# Nanobody substitutions against ribonuclease P protein

The target is the ribonuclease P protein component from Seleniivibrio.

Target sequence: MSESFPKQDRIRTKRDFERVFRQGKKKQGRLVCLHYLYNKEDRTRVGITVSKKVDKRAVVRNLVKRRIREIFRRNRQSFPDCLDIVFRALPACAAAEYGELRDEIISLAADIGYKTTDTFPDKIV

Starting nanobody, numbered sequentially rather than by an antibody scheme: QVQLQESGGGLVQAGGSLRLSCAASGSISSEARVGWYRQAPGKQREFVAISYQTNIDYAGSVKGRFTISRDNAKNTVYLQMNSLEPEDTAVYYCNVRYRIDNYWGQGTQVTVSA

Co-folded model of the target and the binder:
Amino acid sequence: MSESFPKQDRIRTKRDFERVFRQGKKKQGRLVCLHYLYNKEDRTRVGITVSKKVDKRAVVRNLVKRRIREIFRRNRQSFPDCLDIVFRALPACAAAEYGELRDEIISLAADIGYKTTDTFPDKIV
Amino acid sequence: QVQLQESGGGLVQAGGSLRLSCAASGSISSEARVGWYRQAPGKQREFVAISYQTNIDYAGSVKGRFTISRDNAKNTVYLQMNSLEPEDTAVYYCNVRYRIDNYWGQGTQVTVSA
Repeated sequence: MSESFPKQDRIRTKRDFERVFRQGKKKQGRLVCLHYLYNKEDRTRVGITVSKKVDKRAVVRNLVKRRIREIFRRNRQSFPDCLDIVFRALPACAAAEYGELRDEIISLAADIGYKTTDTFPDKIV
Repeated sequence: QVQLQESGGGLVQAGGSLRLSCAASGSISSEARVGWYRQAPGKQREFVAISYQTNIDYAGSVKGRFTISRDNAKNTVYLQMNSLEPEDTAVYYCNVRYRIDNYWGQGTQVTVSA
């Protein structure tokens, strides 16, 4: 329903990025790598990193970030709640078409979710 | 507890059609995101089609050939697959995602021969 992406849904600190990278699981694509870790919040939080290895020009890196944010915002229901997710752009991402990037991100999200090793409340849907 | 069962897979010649069905054992919320994914041998599972409320999206490789639909009264999700190509060969999985819940079927094999 909501397409907003408020600041509380963003991973903003270096400490939080490093925690997800060090402790989280990884789903590797051709264009992007998703790192994720369960959190104790009632919501999923998202961080995006685009290094100079993707493109040295800041305008290109910012465009990649904007595209990833838009894809997440429009497809939030394809991601489980209660996760910290970091999208790490890979070098091929700069040249990718929007639809190609969207399709990969939705595909990677399919296998992200709660595992039997985590406890969730049993709720009748 | 919702359980999902796919059916309708099989062997078909290139250019042919198949209709996949995914029957749910319980109600699927109108707020649930339903979809079809597929996985070919040696490849990652990939997005095929998603339906959420009035929004329907397709992967670029199947757009115009595949149609997702749902019948909430029957708790069933469909995938109509037309103009099938050998590259469409895969196990097709039904998926329902609602809040923290992520449900998968066991999959149904689709094989498209040249």

Nothing here is measured in a lab: every structure and every outcome is a computed prediction.

## 1. R33L and D57P

With R33L in CDR1 and D57P in CDR2, the mutant scores far below the starting design. Originally, binder Arg33 rests against target Gln77 and Ser78, and binder Asp57 forms a salt bridge with target Arg102. The mutant cannot be placed reliably on the target. Both new side chains are nonpolar, and proline also constrains the backbone, so either could be responsible. The starting design stays.

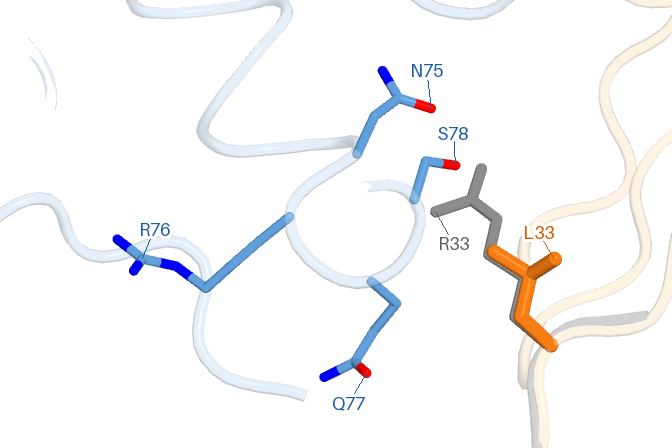
R33L laid onto the earlier pose, with the old side chain in gray, the new one in orange and target Asn75, Arg76, Gln77 and Ser78 in blue. Here and below, any dashes link polar atoms that lie close in one sampled model; only those that persist from model to model count as bonds in the text.

## 2. I100T

The CDR3 substitution I100T leaves predicted binding about the same. Binder Ile100 packs against target Tyr114, which the smaller, more polar threonine only grazes. The salt bridge from binder Asp57 to target Arg102 also disappears, suggesting that neither contact is essential in this design. Ile100 is retained.

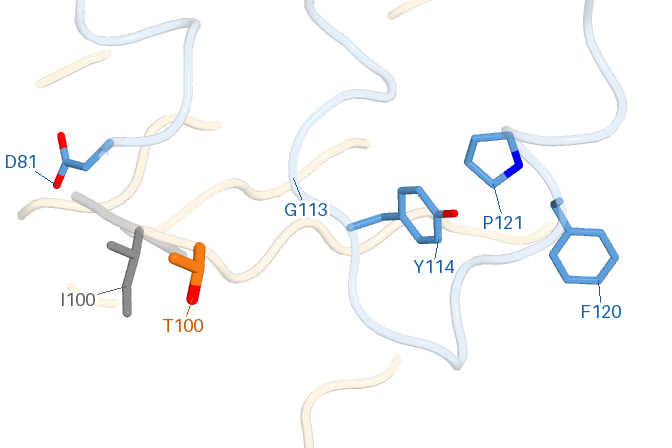
I100T with target Asp81, Gly113, Tyr114, Phe120 and Pro121.

## 3. R33E and Y52L

Combining R33E with Y52L in CDR2 underperforms the starting design in silico. Binder Glu33 hydrogen-bonds to target Ser78 but gives up the arginine's contact with target Gln77. Binder Leu52 still leans on Gln77, as the tyrosine does. The pose moves, and binder Ile100 loses its packing on target Tyr114. The charge reversal and the loss of the ring cannot be judged separately, and both are dropped.

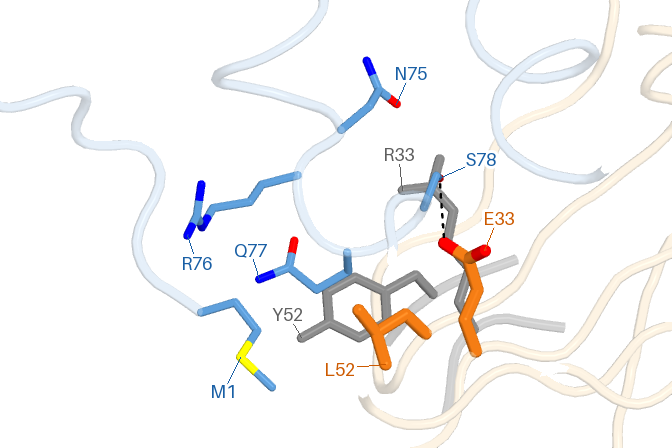
R33E and Y52L with target Met1, Asn75, Arg76, Gln77 and Ser78.

## 4. D57Q

Predicted binding is stronger with D57Q. Binder residue 57 exchanges its salt bridge to target Arg102 for a hydrogen bond to target Asn75. Glutamine is longer than aspartate and can donate as well as accept hydrogen bonds, which may suit the target's amide. An exposed salt bridge competes with water and can be worth less than it appears. This mutant becomes the best design so far.

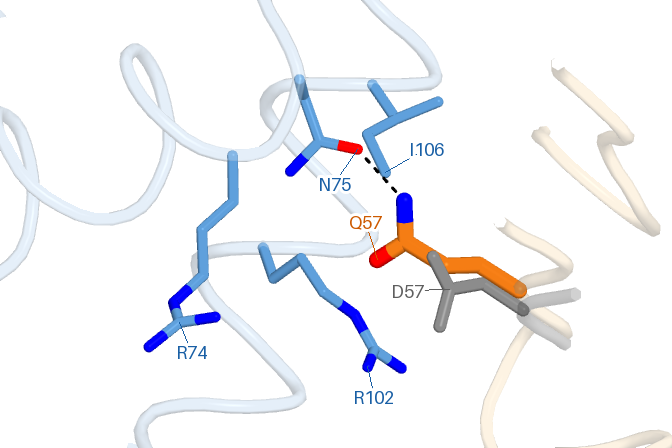
D57Q with target Arg74, Asn75, Arg102 and Ile106.

## 5. Y58F

Y58F, in CDR2, scores level with the best design so far. Binder residue 58 makes a backbone hydrogen bond to target Arg102 whether it is tyrosine or phenylalanine. A main-chain contact has no need of the tyrosine hydroxyl, which probably explains the indifference. Tyr58 stays.

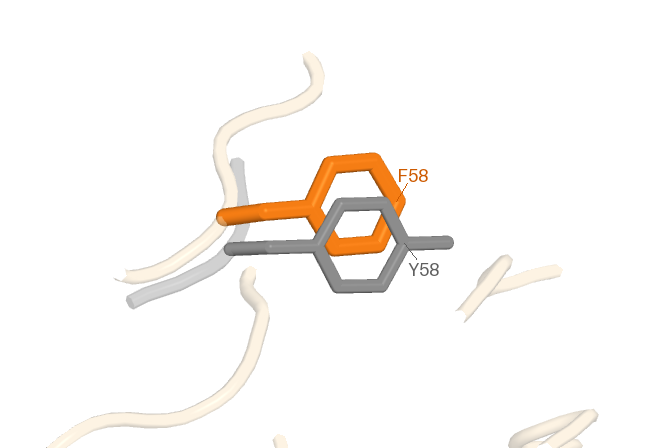
Y58F, with no target residue near enough to be drawn.

## 6. Q57N

Q57N is expected to hurt binding greatly. Asparagine keeps the amide but is one methylene shorter, and the hydrogen bond to target Asn75 fades to a marginal contact. As the nanobody repositions, its Arg33 loses a hydrogen bond to target Ser78, and its Tyr58 loses the backbone bond to target Arg102.

New contacts from binder Arg97 to target Pro80 and Ala110, and from binder Ile100 to target Cys82, do not compensate. Reach appears to matter for the amide, and Gln57 is kept.

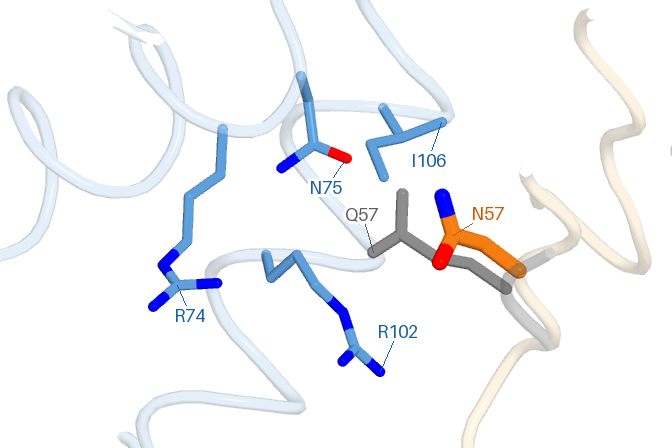
Q57N with target Arg74, Asn75, Arg102 and Ile106.

## 7. N102L and Y103L

The CDR3 pair N102L and Y103L makes no appreciable difference in silico. Binder Asn102 hydrogen-bonds to the backbone of target Ala110, whereas Leu102 lies against target Asp111 and Gly113. Binder Tyr103 has no consistent partner in this design, but Leu103 meets target Phe120.

Elsewhere, binder Val2 also reaches Phe120, binder Arg97 bonds to the Ala110 backbone, and binder Arg99 makes a main-chain hydrogen bond with target Asp81. The added contacts bring no net predicted benefit, and neither leucine is carried forward.

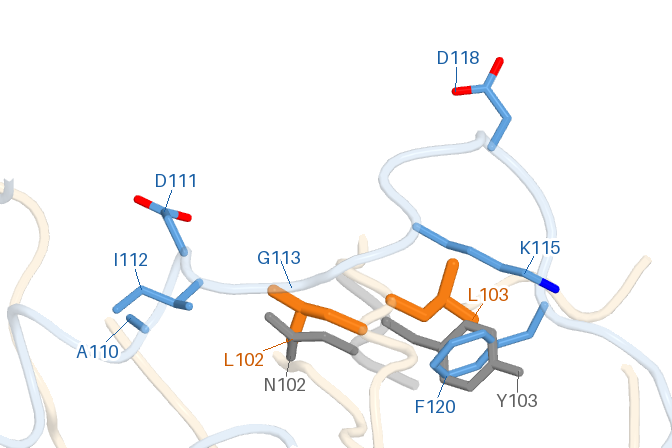
N102L and Y103L with target Ala110, Asp111, Ile112, Gly113, Lys115, Asp118 and Phe120.

## 8. R33Q

The R33Q mutant outperforms the best design so far in silico. Binder Arg33 packs against target Gln77 and Ser78 but hydrogen-bonds only to the serine. Gln33 keeps the packing and bonds to both, while binder Arg97 gains a hydrogen bond to the backbone of target Ala110. A neutral amide seems well matched to this uncharged, polar patch. Gln33 joins Gln57 in the best design so far.

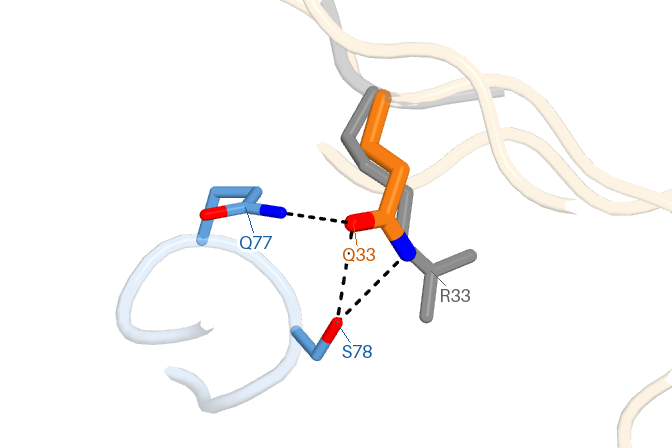
R33Q with target Gln77 and Ser78.

## 9. I50M and Y98V

With I50M in CDR2 and Y98V in CDR3, predicted binding is much weaker. Binder Ile50 sits against target Ile106, a hydrophobic pairing that the more flexible methionine abandons, only brushing target Asn75 and Ser78. Binder residue 98 has no persistent target contact in either form.

The pose changes, with binder Asn55 gaining a hydrogen bond to the backbone of target Arg74 and binder Gln44 losing one to the backbone of target Gln28. The lost isoleucine packing is a plausible cause, but Y98V could also alter the loop's shape. Neither is kept.

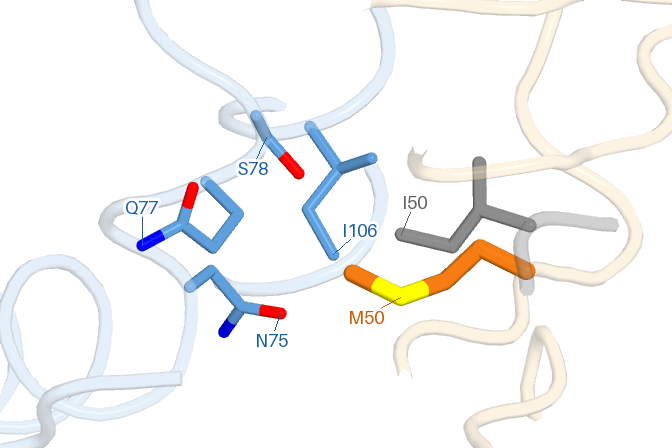
I50M with target Asn75, Gln77, Ser78 and Ile106.

## 10. A59R

A59R, in CDR2, is expected neither to help nor to hurt. Binder Ala59 scarcely reaches target Asp103, while the longer arginine packs against it, though without a salt bridge. Meanwhile, binder Arg97 loses its hydrogen bond to the backbone of target Ile112. The gain and loss may offset each other, and Ala59 remains in the best design so far.

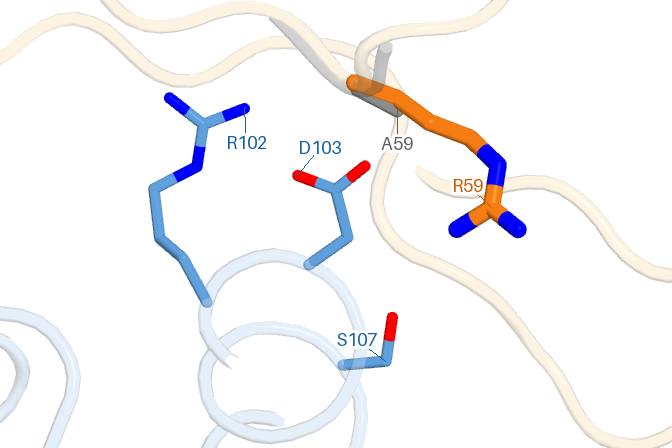
A59R with target Arg102, Asp103 and Ser107.

## 11. Y103D

Y103D scores about the same as the best design so far. Neither tyrosine nor aspartate at binder position 103 holds a lasting contact with the target, which is probably why replacing an aromatic ring with a small acid matters so little. The substitution is not adopted.

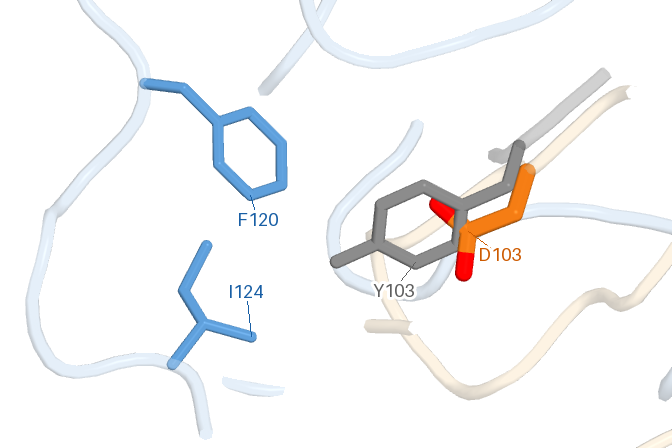
Y103D with target Phe120 and Ile124.

## 12. D101E

Predicted binding is essentially unchanged by D101E in CDR3. Binder Asp101 has no regular partner on the target, and the longer glutamate only skims target Phe120, an aromatic side chain with little to offer a carboxylate. The hydrogen bond from binder Gln44 to the backbone of target Gln28 disappears without evident cost. Asp101 stays.

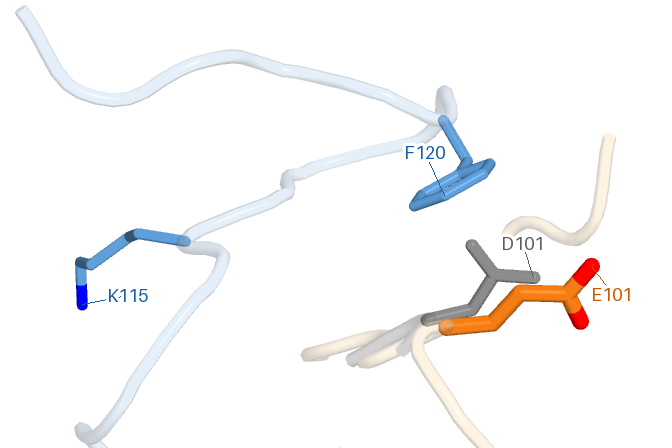
D101E with target Lys115 and Phe120.

## 13. A59R and R97K

Together, A59R and the CDR3 substitution R97K score above the best design so far. Binder Arg59 again turns a marginal contact with target Asp103 into packing. Binder Arg97 rests on target Ser78 and hydrogen-bonds to the backbones of target Ser78, Ala109, Ala110 and Ile112. Lys97 keeps only the bond to Ala110 and packs against Ser78 and Ala110, in a shifted pose.

A59R alone is neutral on the same background, so the gain appears to need R97K, either by itself or in partnership with Arg59. Lysine keeps the positive charge with a smaller head group, which may let the surfaces settle together more comfortably despite the lost hydrogen bonds. Both substitutions are carried forward.

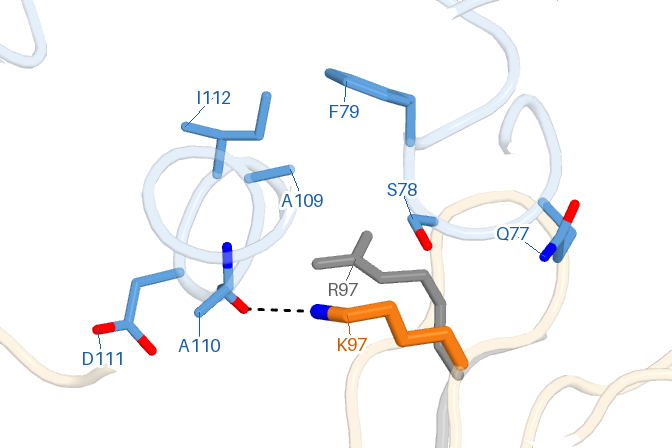
R97K with target Gln77, Ser78, Phe79, Ala109, Ala110, Asp111 and Ile112.

## 14. Q57D

Q57D, which restores the starting residue, underperforms the best design so far by a wide margin. It removes the amide that hydrogen-bonds to target Asn75, and no dependable binding arrangement emerges. The starting design accommodates Asp57, so the substitutions made since may have increased the nanobody's reliance on glutamine here. Gln57 remains.

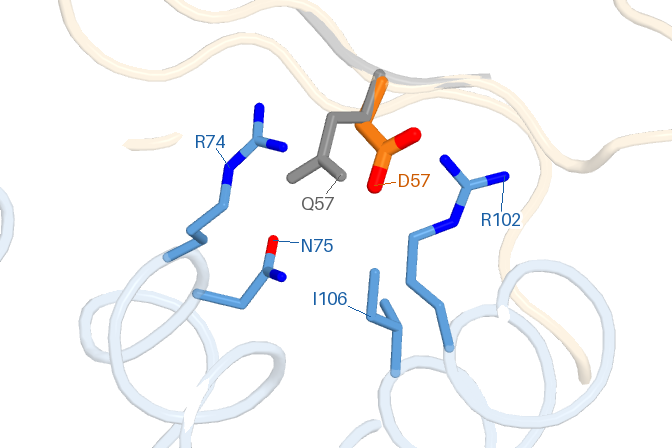
Q57D laid onto the earlier pose, with target Arg74, Asn75, Arg102 and Ile106.

## 15. R99L

With R99L in CDR3, predicted binding is far weaker. Binder Arg99 makes only glancing contact with target Phe79, Pro80 and Asp81, yet the leucine mutant has no well-defined pose. These light contacts do not explain so large a drop. Attraction to the acidic Asp81 or an influence on loop shape may be involved. Arg99 is retained.

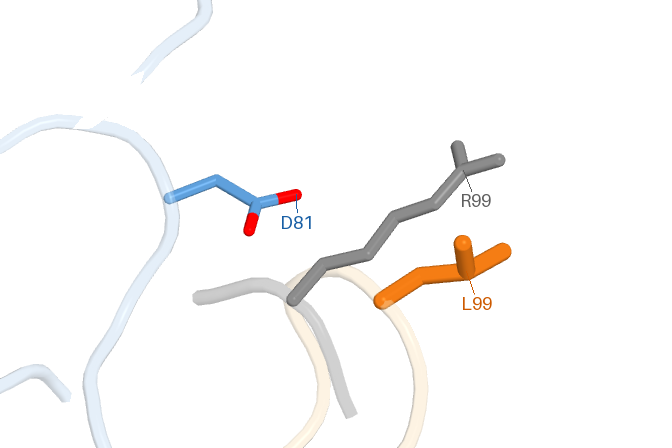
R99L laid onto the earlier pose, with target Asp81.

## 16. Y103P

Y103P is expected to hurt severely. Binder Tyr103 has no stable target contact to lose, but the mutant's placement becomes uncertain. Leucine, alongside N102L, and aspartate are both tolerated here in earlier designs, which points to the backbone. Proline restricts its rotation and lacks an amide hydrogen, and may distort the end of CDR3 beside the contacting binder residues Asn102 and Trp104. The proline is discarded.

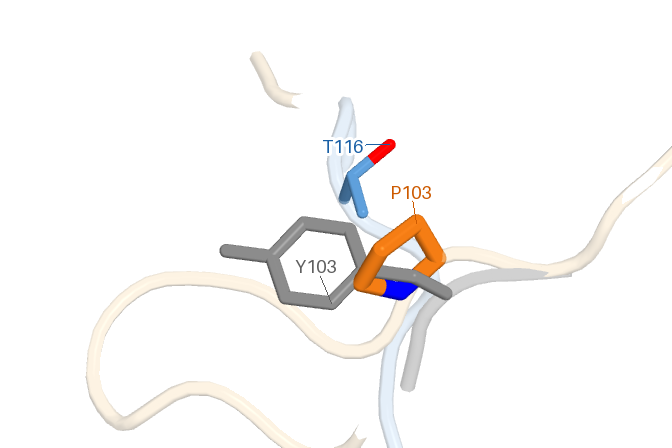
Y103P laid onto the earlier pose, with target Thr116.

## 17. Y52W

The Y52W mutant scores well below the best design so far. Binder Tyr52 lies against target Gln77, whereas the tryptophan version yields no trustworthy pose. The larger indole may crowd a patch that binder Gln33 also occupies, although no clash can be confirmed without a reliable structure. Tyr52 stays.

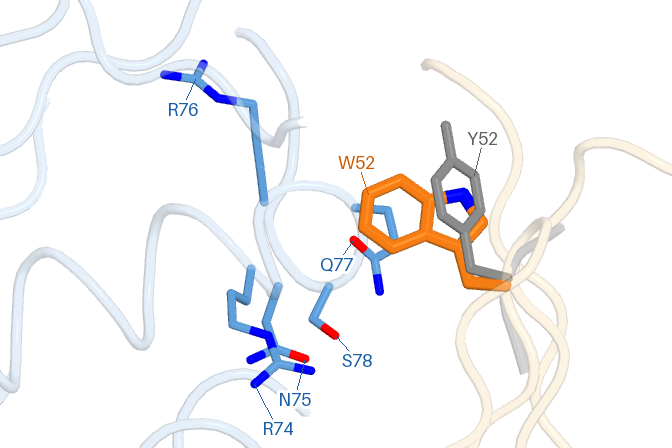
Y52W laid onto the earlier pose, with target Arg74, Asn75, Arg76, Gln77 and Ser78.

## 18. I100Y

I100Y sharply weakens predicted binding. In the best design so far, binder Ile100 nestles against target Cys82 and Phe120, and with tyrosine the prediction no longer settles on a convincing complex. The smaller threonine is tolerated in the starting design, so excess bulk is a reasonable suspect, though the neighboring target residues differ between the two designs. Ile100 is kept.

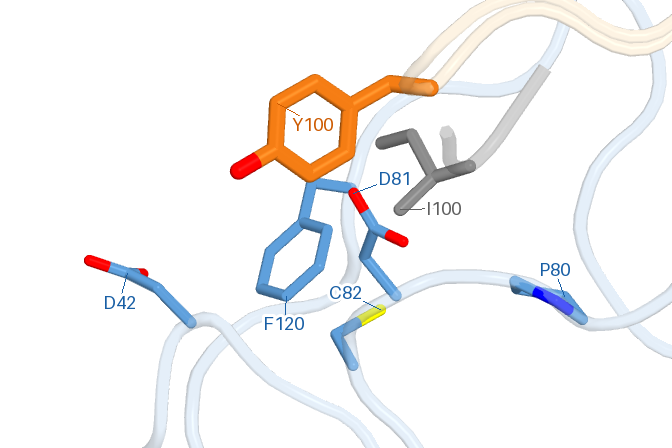
I100Y laid onto the earlier pose, with target Asp42, Pro80, Asp81, Cys82 and Phe120.

## The final design and what the target favors

The best design overall is mutant 13, carrying R33Q, D57Q, A59R and R97K. It scores far above the starting nanobody, and its interface is predicted with confidence.

Final sequence: QVQLQESGGGLVQAGGSLRLSCAASGSISSEAQVGWYRQAPGKQREFVAISYQTNIQYRGSVKGRFTISRDNAKNTVYLQMNSLEPEDTAVYYCNVKYRIDNYWGQGTQVTVSA

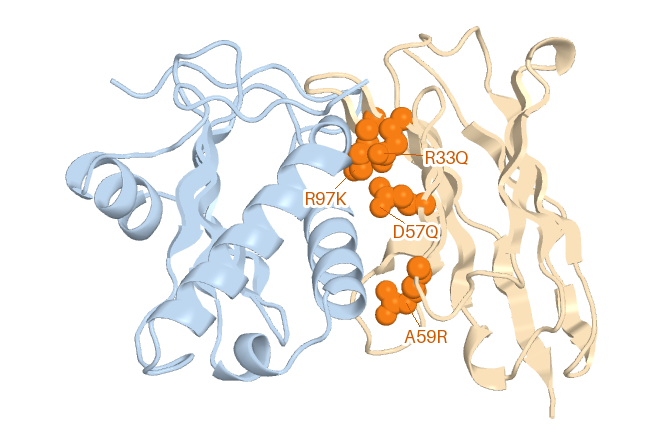
The final complex, with the target in pale blue, the binder in pale orange and the side chains that differ from the start as orange spheres.

Along the polar helical patch formed by target Asn75, Gln77 and Ser78, the predictions favor neutral amides with enough reach: glutamine at binder positions 33 and 57. At binder position 97, they favor lysine against target Ser78 and Ala110, tested only together with Arg59 against target Asp103. Compact hydrophobic side chains appear to suit binder position 50, against target Ile106, and position 100, against target Cys82 and Phe120.

Much of the remaining modelled interface follows target residues 102 to 111. Binder Phe47 packs against target Asp103, Ile106 and Ser107, binder Tyr37 and Trp104 cover target Ala110, and binder Arg45 forms a salt bridge with target Asp111. These framework residues are not varied, so their importance is inferred from contacts alone. Binder Tyr58 and Gly60 contribute backbone hydrogen bonds, and binder Asn102 bonds to the backbone of target Ala110.

In the binder, the predictions argue against shortening Gln57, enlarging Tyr52 or Ile100, replacing Arg99 with leucine, or putting proline at position 103. Conservative changes at positions 58 and 101 are tolerated. Across the interface, they favor side chains of suitable length and bulk over simply adding contacts.